The starting design is an 84-residue, four-helix minibinder against the centromere protein X-like sequence from Pteriomorphia. All structures and outcomes described here are computed predictions, and no binding has been measured.

Target sequence: MTEEYGALFKKKTIQCMLQSFFKDEKTKMTSEAIHLSRELIGLFITEAIMRSCKEAEKDSTTTVSIEHLEKILPQLLLDF

Starting design: LSEEFIRLLARAAIRALNRVIFGPGAKEPKFSEEIFEDFVKDVKKFLKSPDMKAALAGRGSSREERKKVAREVKKLAQEFIAND

Modelled complex:
Amino acid sequence: MTEEYGALFKKKTIQCMLQSFFKDEKTKMTSEAIHLSRELIGLFITEAIMRSCKEAEKDSTTTVSIEHLEKILPQLLLDF
Amino acid sequence: LSEEFIRLLARAAIRALNRVIFGPGAKEPKFSEEIFEDFVKDVKKFLKSPDMKAALAGRGSSREERKKVAREVKKLAQEFIAND
């Protein structure tokens, strides 16, 4: 486990996003919830980049484009 | 990587987190552009980080690690729902 995922996603940004999800100001955001959410986001982004790179390789290109990301996103979202 | 790419990636990550917490039928969350722009900046930094470069070179995280973290996030979501 690496804490580097959490360090680059600011706690305040993640906290605000999580609070927006619940809309309930009384819903408590623990440090654990914030930490795990930051780790999940890091894992998702890493997987998305890896799958987009593989998709670019299928097109015989080293340049990853938005079309590559668009192609892999539906399945990636289902896999989480 | 283009600005459009990064923004799509950021929106997808937010959607993924929301789906893990509330399940596949969850409504799209709405939050200020200010919060979203701050998140996009963090995503840009993450994509340039040594951790991202190491992940790409070493195949990133394992499938088991992804399942473990997703399972723990789902447990936290159940606590939030139960408290509602």

Binder helix 1 lays F5, L8, L9, A12, A13 and L17 along a hydrophobic target surface that includes I41, F44, I45, I49, I66 and L69, and its far end gathers around target F21. In helix 2, binder F39 and F46 contact target F9, while binder D42 forms a salt bridge with target K10. Helix 3 meets target I45, T46, I49 and M50, and helix 4 runs along target A33, L36, L40 and L43. Each variant is compared with its parent, the best design at that point.

## Variant 1: S61V

Binder S61 sits in a loop and only grazes target Y5 and L43. With the S61V swap, predicted affinity holds steady. Valine rests against target L43 and T46, but this small nonpolar addition appears insufficient to matter, and the starting design remains the parent.

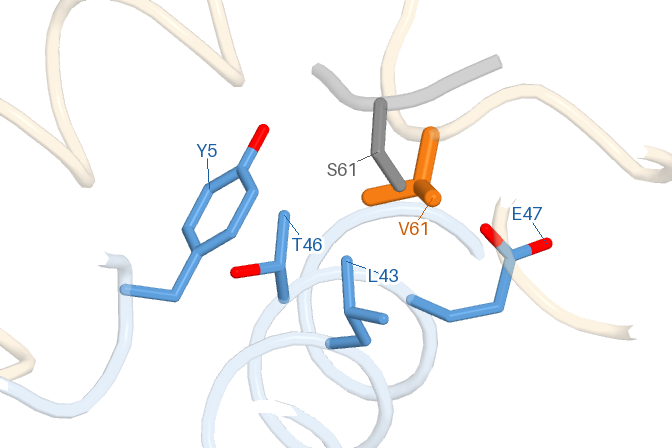
S61V near target Y5, L43, T46 and E47, with the old side chain gray, the new one orange and target residues blue. These views use one predicted model apiece and draw its polar contacts as dashes; the text follows the consensus of the predictions, so the two can differ.

## Variant 2: F46Y

F46Y adds a hydroxyl to a helix 2 ring that contacts target Y5, L8, F9, G42 and I45. Predicted engagement with the target remains about the same. Tyrosine hydrogen-bonds to target T46 and the G42 backbone but loses Y5. The new bonds may only repay the cost of removing water from the hydroxyl. The swap is not kept.

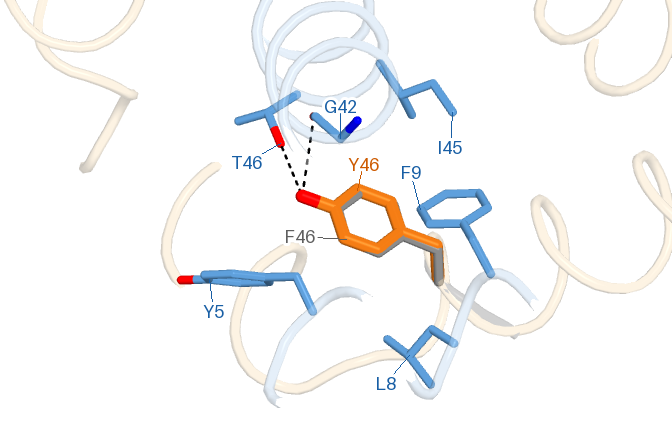
F46Y among target Y5, L8, F9, G42, I45 and T46.

## Variant 3: V20I

Binder V20, in helix 1, lies against target L40 and F80. If the binder undergoes V20I, the complex is expected to form about as readily. Isoleucine touches the same residues, suggesting that its extra carbon finds little more to bury. The parent keeps valine.

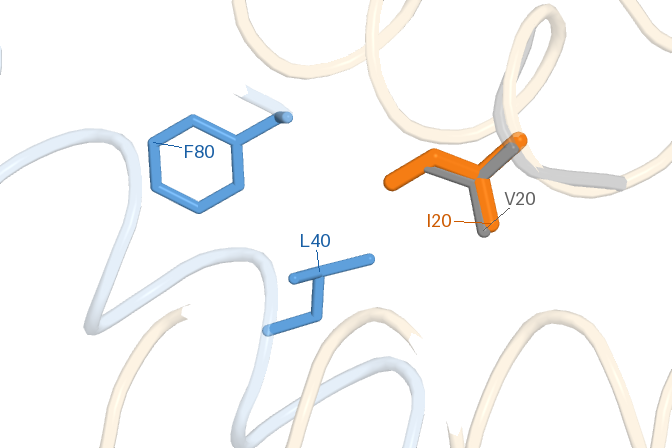
V20I beside target L40 and F80.

## Variant 4: E72R

E72R reverses the charge of a helix 4 residue that leans on target L36. This swap leaves modelled binding essentially as it is. Arginine retains that contact and adds a salt bridge with target E32, whose value may be limited by competition from water. The parent is unchanged.

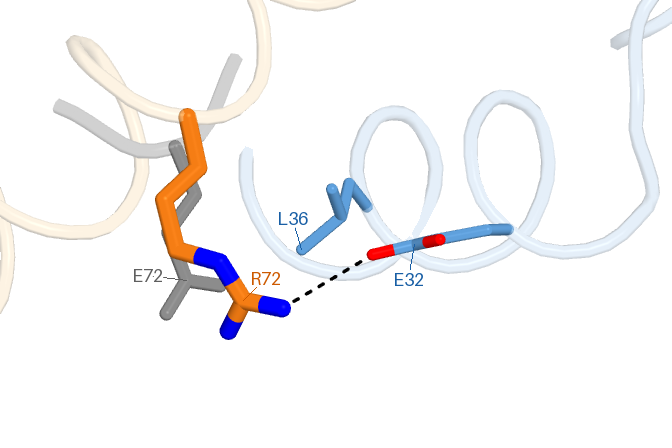
E72R beside target E32 and L36.

## Variant 5: F80A and D84N

Binder F80, in helix 4, contacts target F22, T27 and A33, while the binder's terminal D84 lies near the like-charged target D24. Next to the parent, the variant with F80A and D84N is predicted to bind better.

Binder A80 and A77 now meet target M29, and binder N84 hydrogen-bonds to target D24 and T27 and rests against K26. Binder I21 loses target F22, and binder L76 loses target L36. Relief of charge repulsion and a closer fit without the bulky ring are both plausible, though their contributions cannot be separated. This variant becomes the parent.

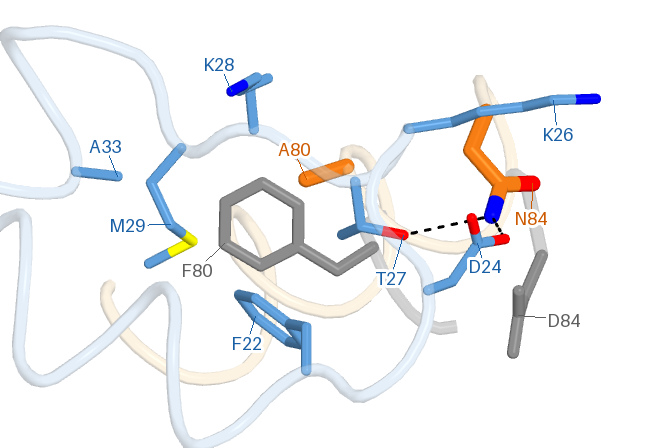
F80A and D84N with target F22, D24, K26, T27, M29 and A33.

## Variant 6: I35T and F46Y

In helix 2, binder I35 touches target C16 and M17, and binder F46 touches target L8, F9, G42 and I45. I35T with F46Y is predicted to preserve the parent's affinity. Threonine keeps the same partners, so position 35 seems to tolerate a small, uncharged polar residue. Tyrosine again bonds to target G42 and T46, here losing L8. Neither swap is carried forward.

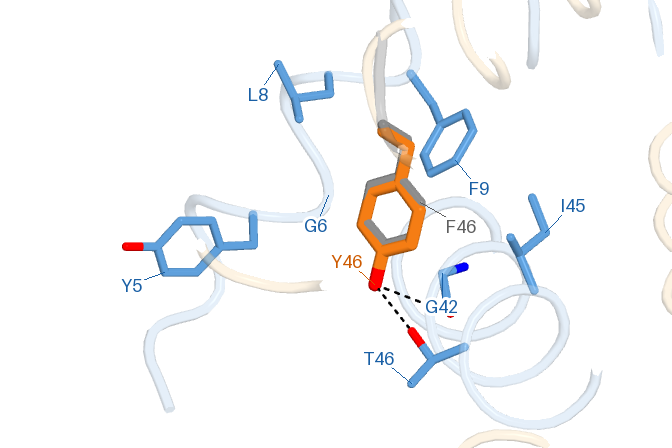
F46Y with target Y5, L8, F9, G42, I45 and T46.

## Variant 7: L1V, F22L and V43R

Binder L1 brushes target I49 and V64, binder F22 in helix 1 meets target F21 and F22, and binder V43 in helix 2 rests on target I45. When the binder is modified through L1V, F22L and V43R, its predicted affinity falls.

Binder V1 skims only target V64, and binder L22 keeps only target F21. The arginine lies against target F9 and I45, and the salt bridge from binder D42 to target K10 disappears. Placing a charge on this hydrophobic patch is a likely cost, although the other swaps may contribute. All three are set aside.

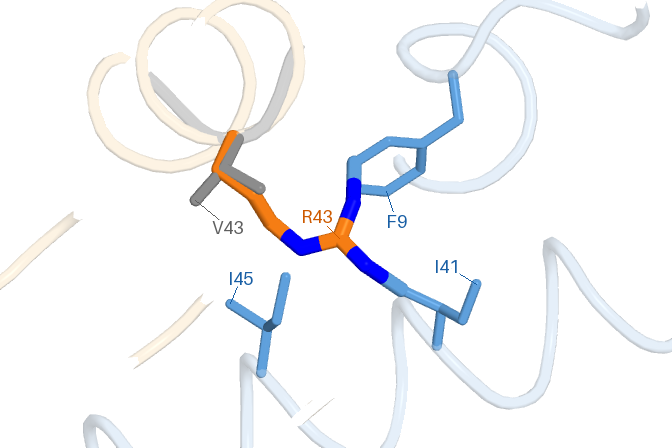
V43R near target F9, I41 and I45.

## Variant 8: F46V, V73K and L76V

F46V removes the helix 2 ring that covers target L8, F9, G42 and I45. In helix 4, V73K replaces a contact with target L36 and L40, and L76V shortens a side chain on target E32 and A33. The variant's engagement with the target is predicted to fade.

Binder V46 touches target Y5, L8 and F9 but no longer reaches G42 or I45. Binder K73 turns to target L43 and forms a salt bridge with E39, while binder V76 shifts to target L36. The lost hydrophobic packing probably outweighs the new ion pair, though no single swap can be blamed. The parent stands.

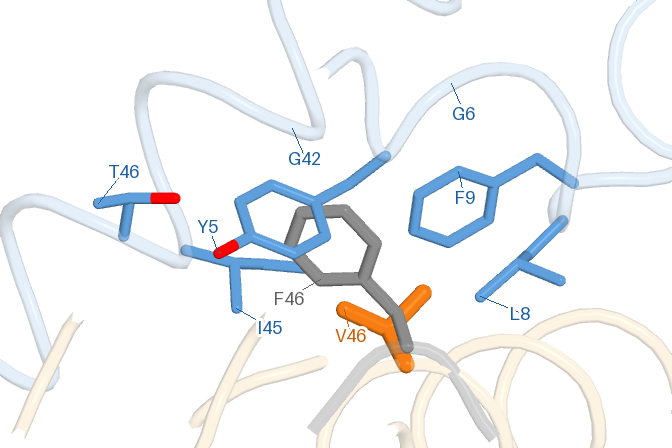
F46V among target Y5, L8, F9, G42 and I45.

## Variant 9: A77L

Binder A77, in helix 4, touches target M29. If the binder takes the A77L swap, the complex is expected to form more readily. Leucine contacts target A33 and L36 instead. Elsewhere, binder R63 gains a salt bridge with target E47 while nearing the like-charged K54, and binder R66 moves clear of target R51. The benefit may come from the larger nonpolar side chain, the adjusted pose or both. This variant becomes the parent.

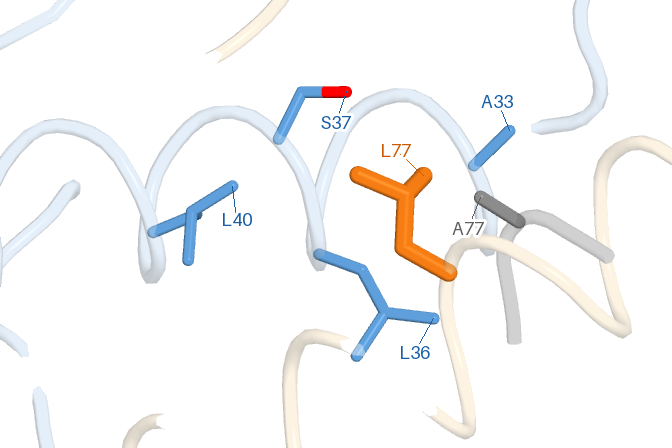
A77L with target A33, L36, S37 and L40, the old binder superposed on the new pose.

## Variant 10: E4M and F22L

At opposite ends of helix 1, binder E4 grazes target I66 and binder F22 contacts target F21 and F22. Together, E4M and F22L leave computed binding much as it is. Methionine settles against target I66, and leucine here holds both target rings, suggesting that binder position 22 need not be aromatic. Neither swap is retained.

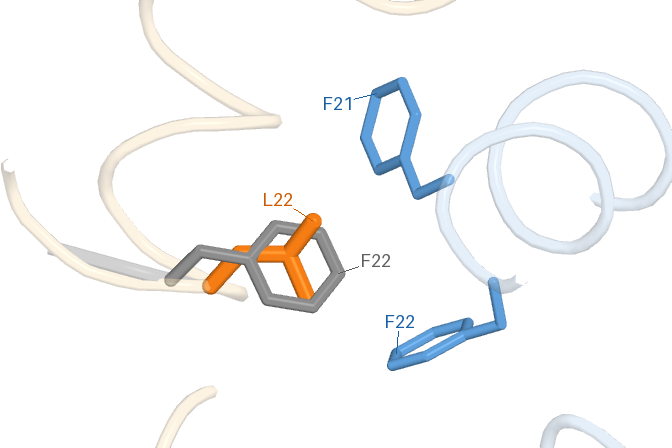
Binder F22L against target F21 and F22.

## Variant 11: L8D and R66M

Binder L8, in helix 1, nestles among target I66, L69 and L73, and binder R66, in helix 4, forms a salt bridge with target E47. Next to the parent, the variant with L8D and R66M is predicted to bind worse.

Aspartate loses target L73 and brings a negative charge against I66 and L69, close to E70. Methionine scarcely reaches target E47, which also loses its bridge to binder R63. Either the charge on a nonpolar surface or the missing ion pairs could explain the decline. Both swaps are dropped.

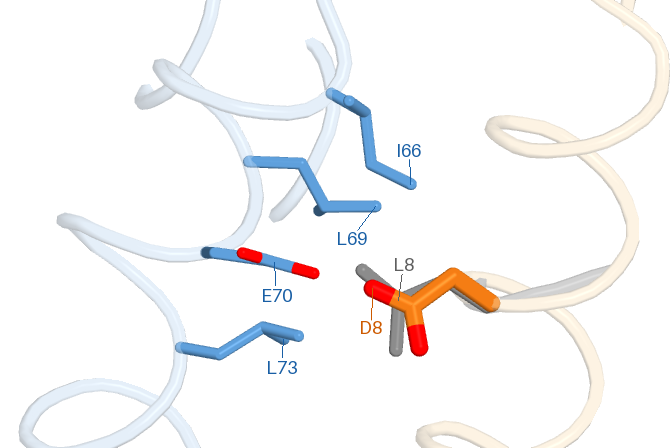
L8D among target I66, L69, E70 and L73.

## Variant 12: D51V, S61P and L77A

Binder D51, in helix 3, has no lasting target contact. Binder S61 brushes target Y5 from its loop, and binder L77 lies on target A33 and L36. Compared with the parent, the combination of D51V, S61P and L77A is predicted to enhance affinity greatly.

Binder V51 now meets target E4 and Y5, binder P61 fits against target Y5, L43 and T46, and binder A77 returns to target M29. Nonpolar packing around target Y5, removal of an acid near target E4 and a stiffer loop may all help. No swap is isolated here, and since leucine at binder position 77 was favored on its own, its reversal need not be a benefit. The variant becomes the parent with all three swaps.

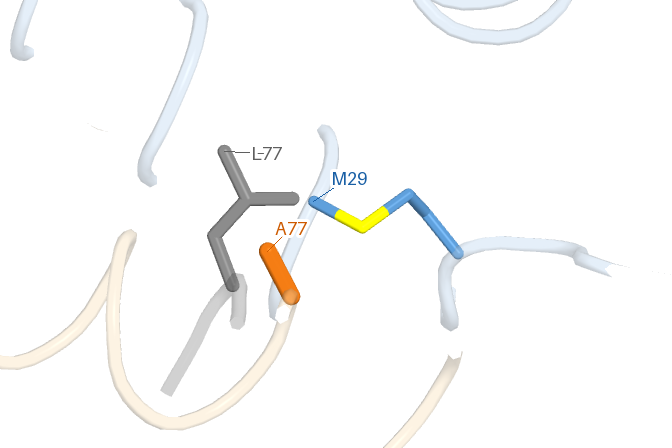
L77A beside target M29, the old binder superposed on the new pose.

## Variant 13: K30E, F31V and F46Y

In the loop after helix 1, binder K30 hydrogen-bonds through its backbone to target S20, which binder F31 lightly touches. Binder F46 contacts target Y5, F9, G42 and I45. With K30E, F31V and F46Y, predicted affinity falls.

Binder E30 loses the hydrogen bond, and binder V31 only skims target M17, S20 and F21. Tyrosine keeps the ring's contacts and bonds to target G42 and T46. Because F46Y was neutral in earlier parents, the loop swaps are the likelier cause. None is kept.

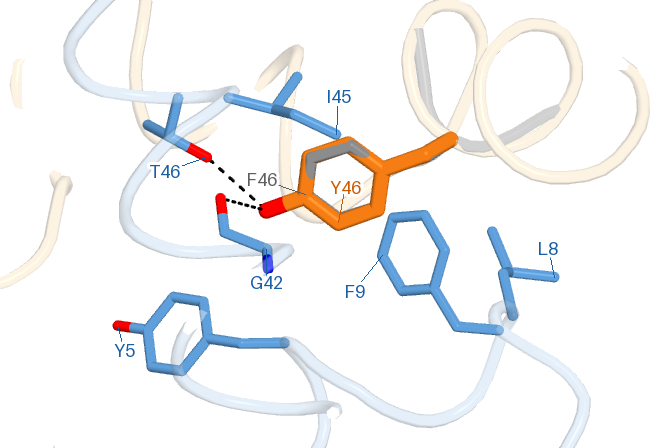
F46Y surrounded by target Y5, L8, F9, G42, I45 and T46.

## Variant 14: R15Y and K30R

R15Y changes a helix 1 residue lying on target L77, and K30R changes the loop residue bonded to target S20. Modelled engagement remains steady. Tyrosine keeps the contact with target L77, while arginine only brushes target S20. Losing that backbone bond therefore seems tolerable and is unlikely to explain the previous variant by itself. The parent is unchanged.

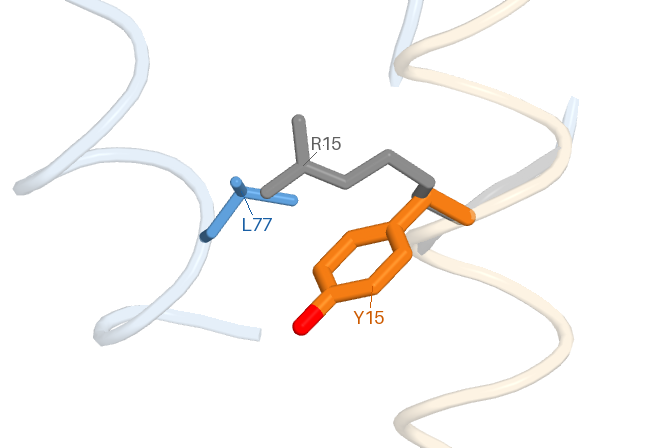
R15Y beside target L77.

## Variant 15: I35E, V43M and G60Y

In helix 2, binder I35 contacts target C16 and M17, and binder V43 contacts target I45. Binder G60, in a loop, grazes target Y5. If the binder undergoes I35E, V43M and G60Y, the complex is expected to form less readily.

Glutamate loses target M17, methionine stays on target I45, and tyrosine reaches target M50. Binder M52 also loses target I45, and binder R66 loses its bond to the target D79 backbone. A charge at a nonpolar contact, crowding near target I45 or loss of glycine's flexibility could each be responsible. The parent is retained.

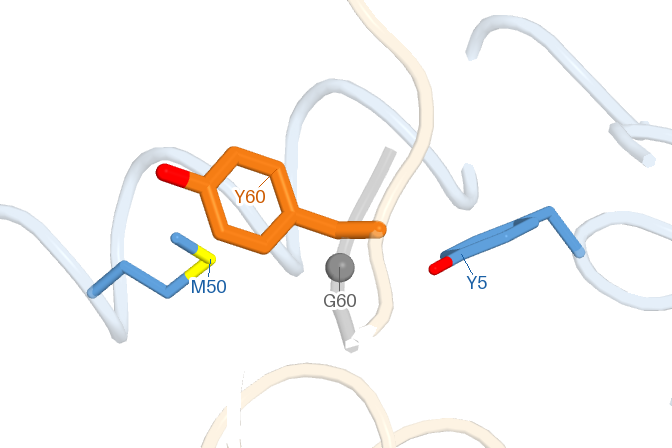
G60Y with target Y5 and M50.

## Variant 16: R15K

R15K conserves the charge of the helix 1 residue resting on target L77. The swap leaves predicted binding about as it is. Lysine keeps the contact, as tyrosine did, so the carbon portions of quite different side chains appear to serve here. Arginine stays in the parent.

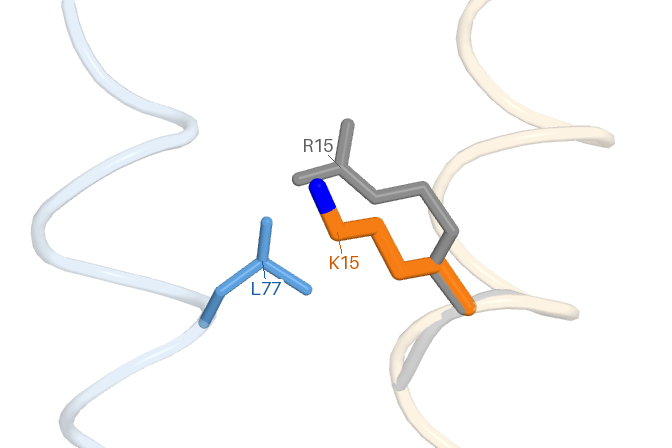
R15K beside target L77.

## Variant 17: L56I

In the parent, binder L56 of helix 3 makes only glancing contact with target I49 and C53. L56I is predicted to preserve affinity. Isoleucine has no persistent target partner, which suggests that this position contributes little in the present pose. The swap is not adopted.

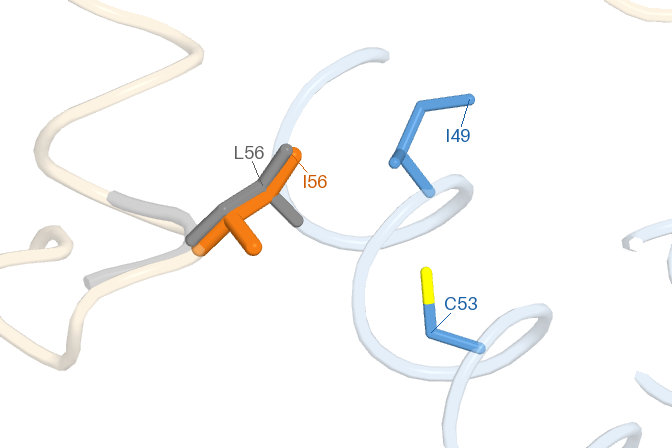
L56I near target I49 and C53.

## The resulting design and the target's preferences

Variant 12 is the best design overall and is predicted to bind far better than the start. It carries D51V, S61P, F80A and D84N, with position 77 back at its original alanine.

Final design: LSEEFIRLLARAAIRALNRVIFGPGAKEPKFSEEIFEDFVKDVKKFLKSPVMKAALAGRGPSREERKKVAREVKKLAQEAIANN

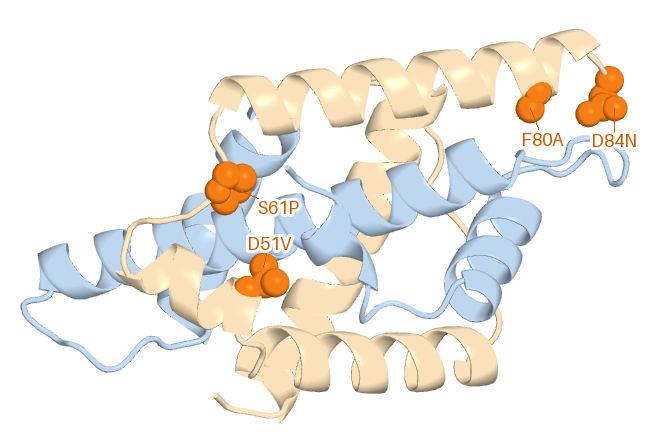
The whole final complex, with the target pale blue, the binder pale orange and side chains that differ from the start as orange spheres.

The predictions favor a broad hydrophobic face. In helix 1, binder F5, L8, L9 and L17 cover the target surface around I41, I45, I49, I66 and L69, with small alanines against target F44. Helix 2 supplies aromatic rings at positions 39 and 46, a compact nonpolar residue at 43, and D42 to pair with target K10. Binder V69 and V73 continue the face over target L36, L40 and L43.

At the edges, the favored combinations are valine at binder position 51 with proline at 61 around target Y5, and alanine at 80 with neutral asparagine at 84 beside the target loop from D24 to M29. Binder position 77 accommodates alanine or leucine, depending on context, and position 15 accepts varied side chains.

The predictions argue against charges at binder positions 8, 35, 43 and 73, and against shrinking the rings at 31 and 46, although each warning comes from combined swaps. An added hydrogen bond or salt bridge does not by itself ensure higher predicted affinity, and this target appears mainly to favor well-fitted nonpolar contact.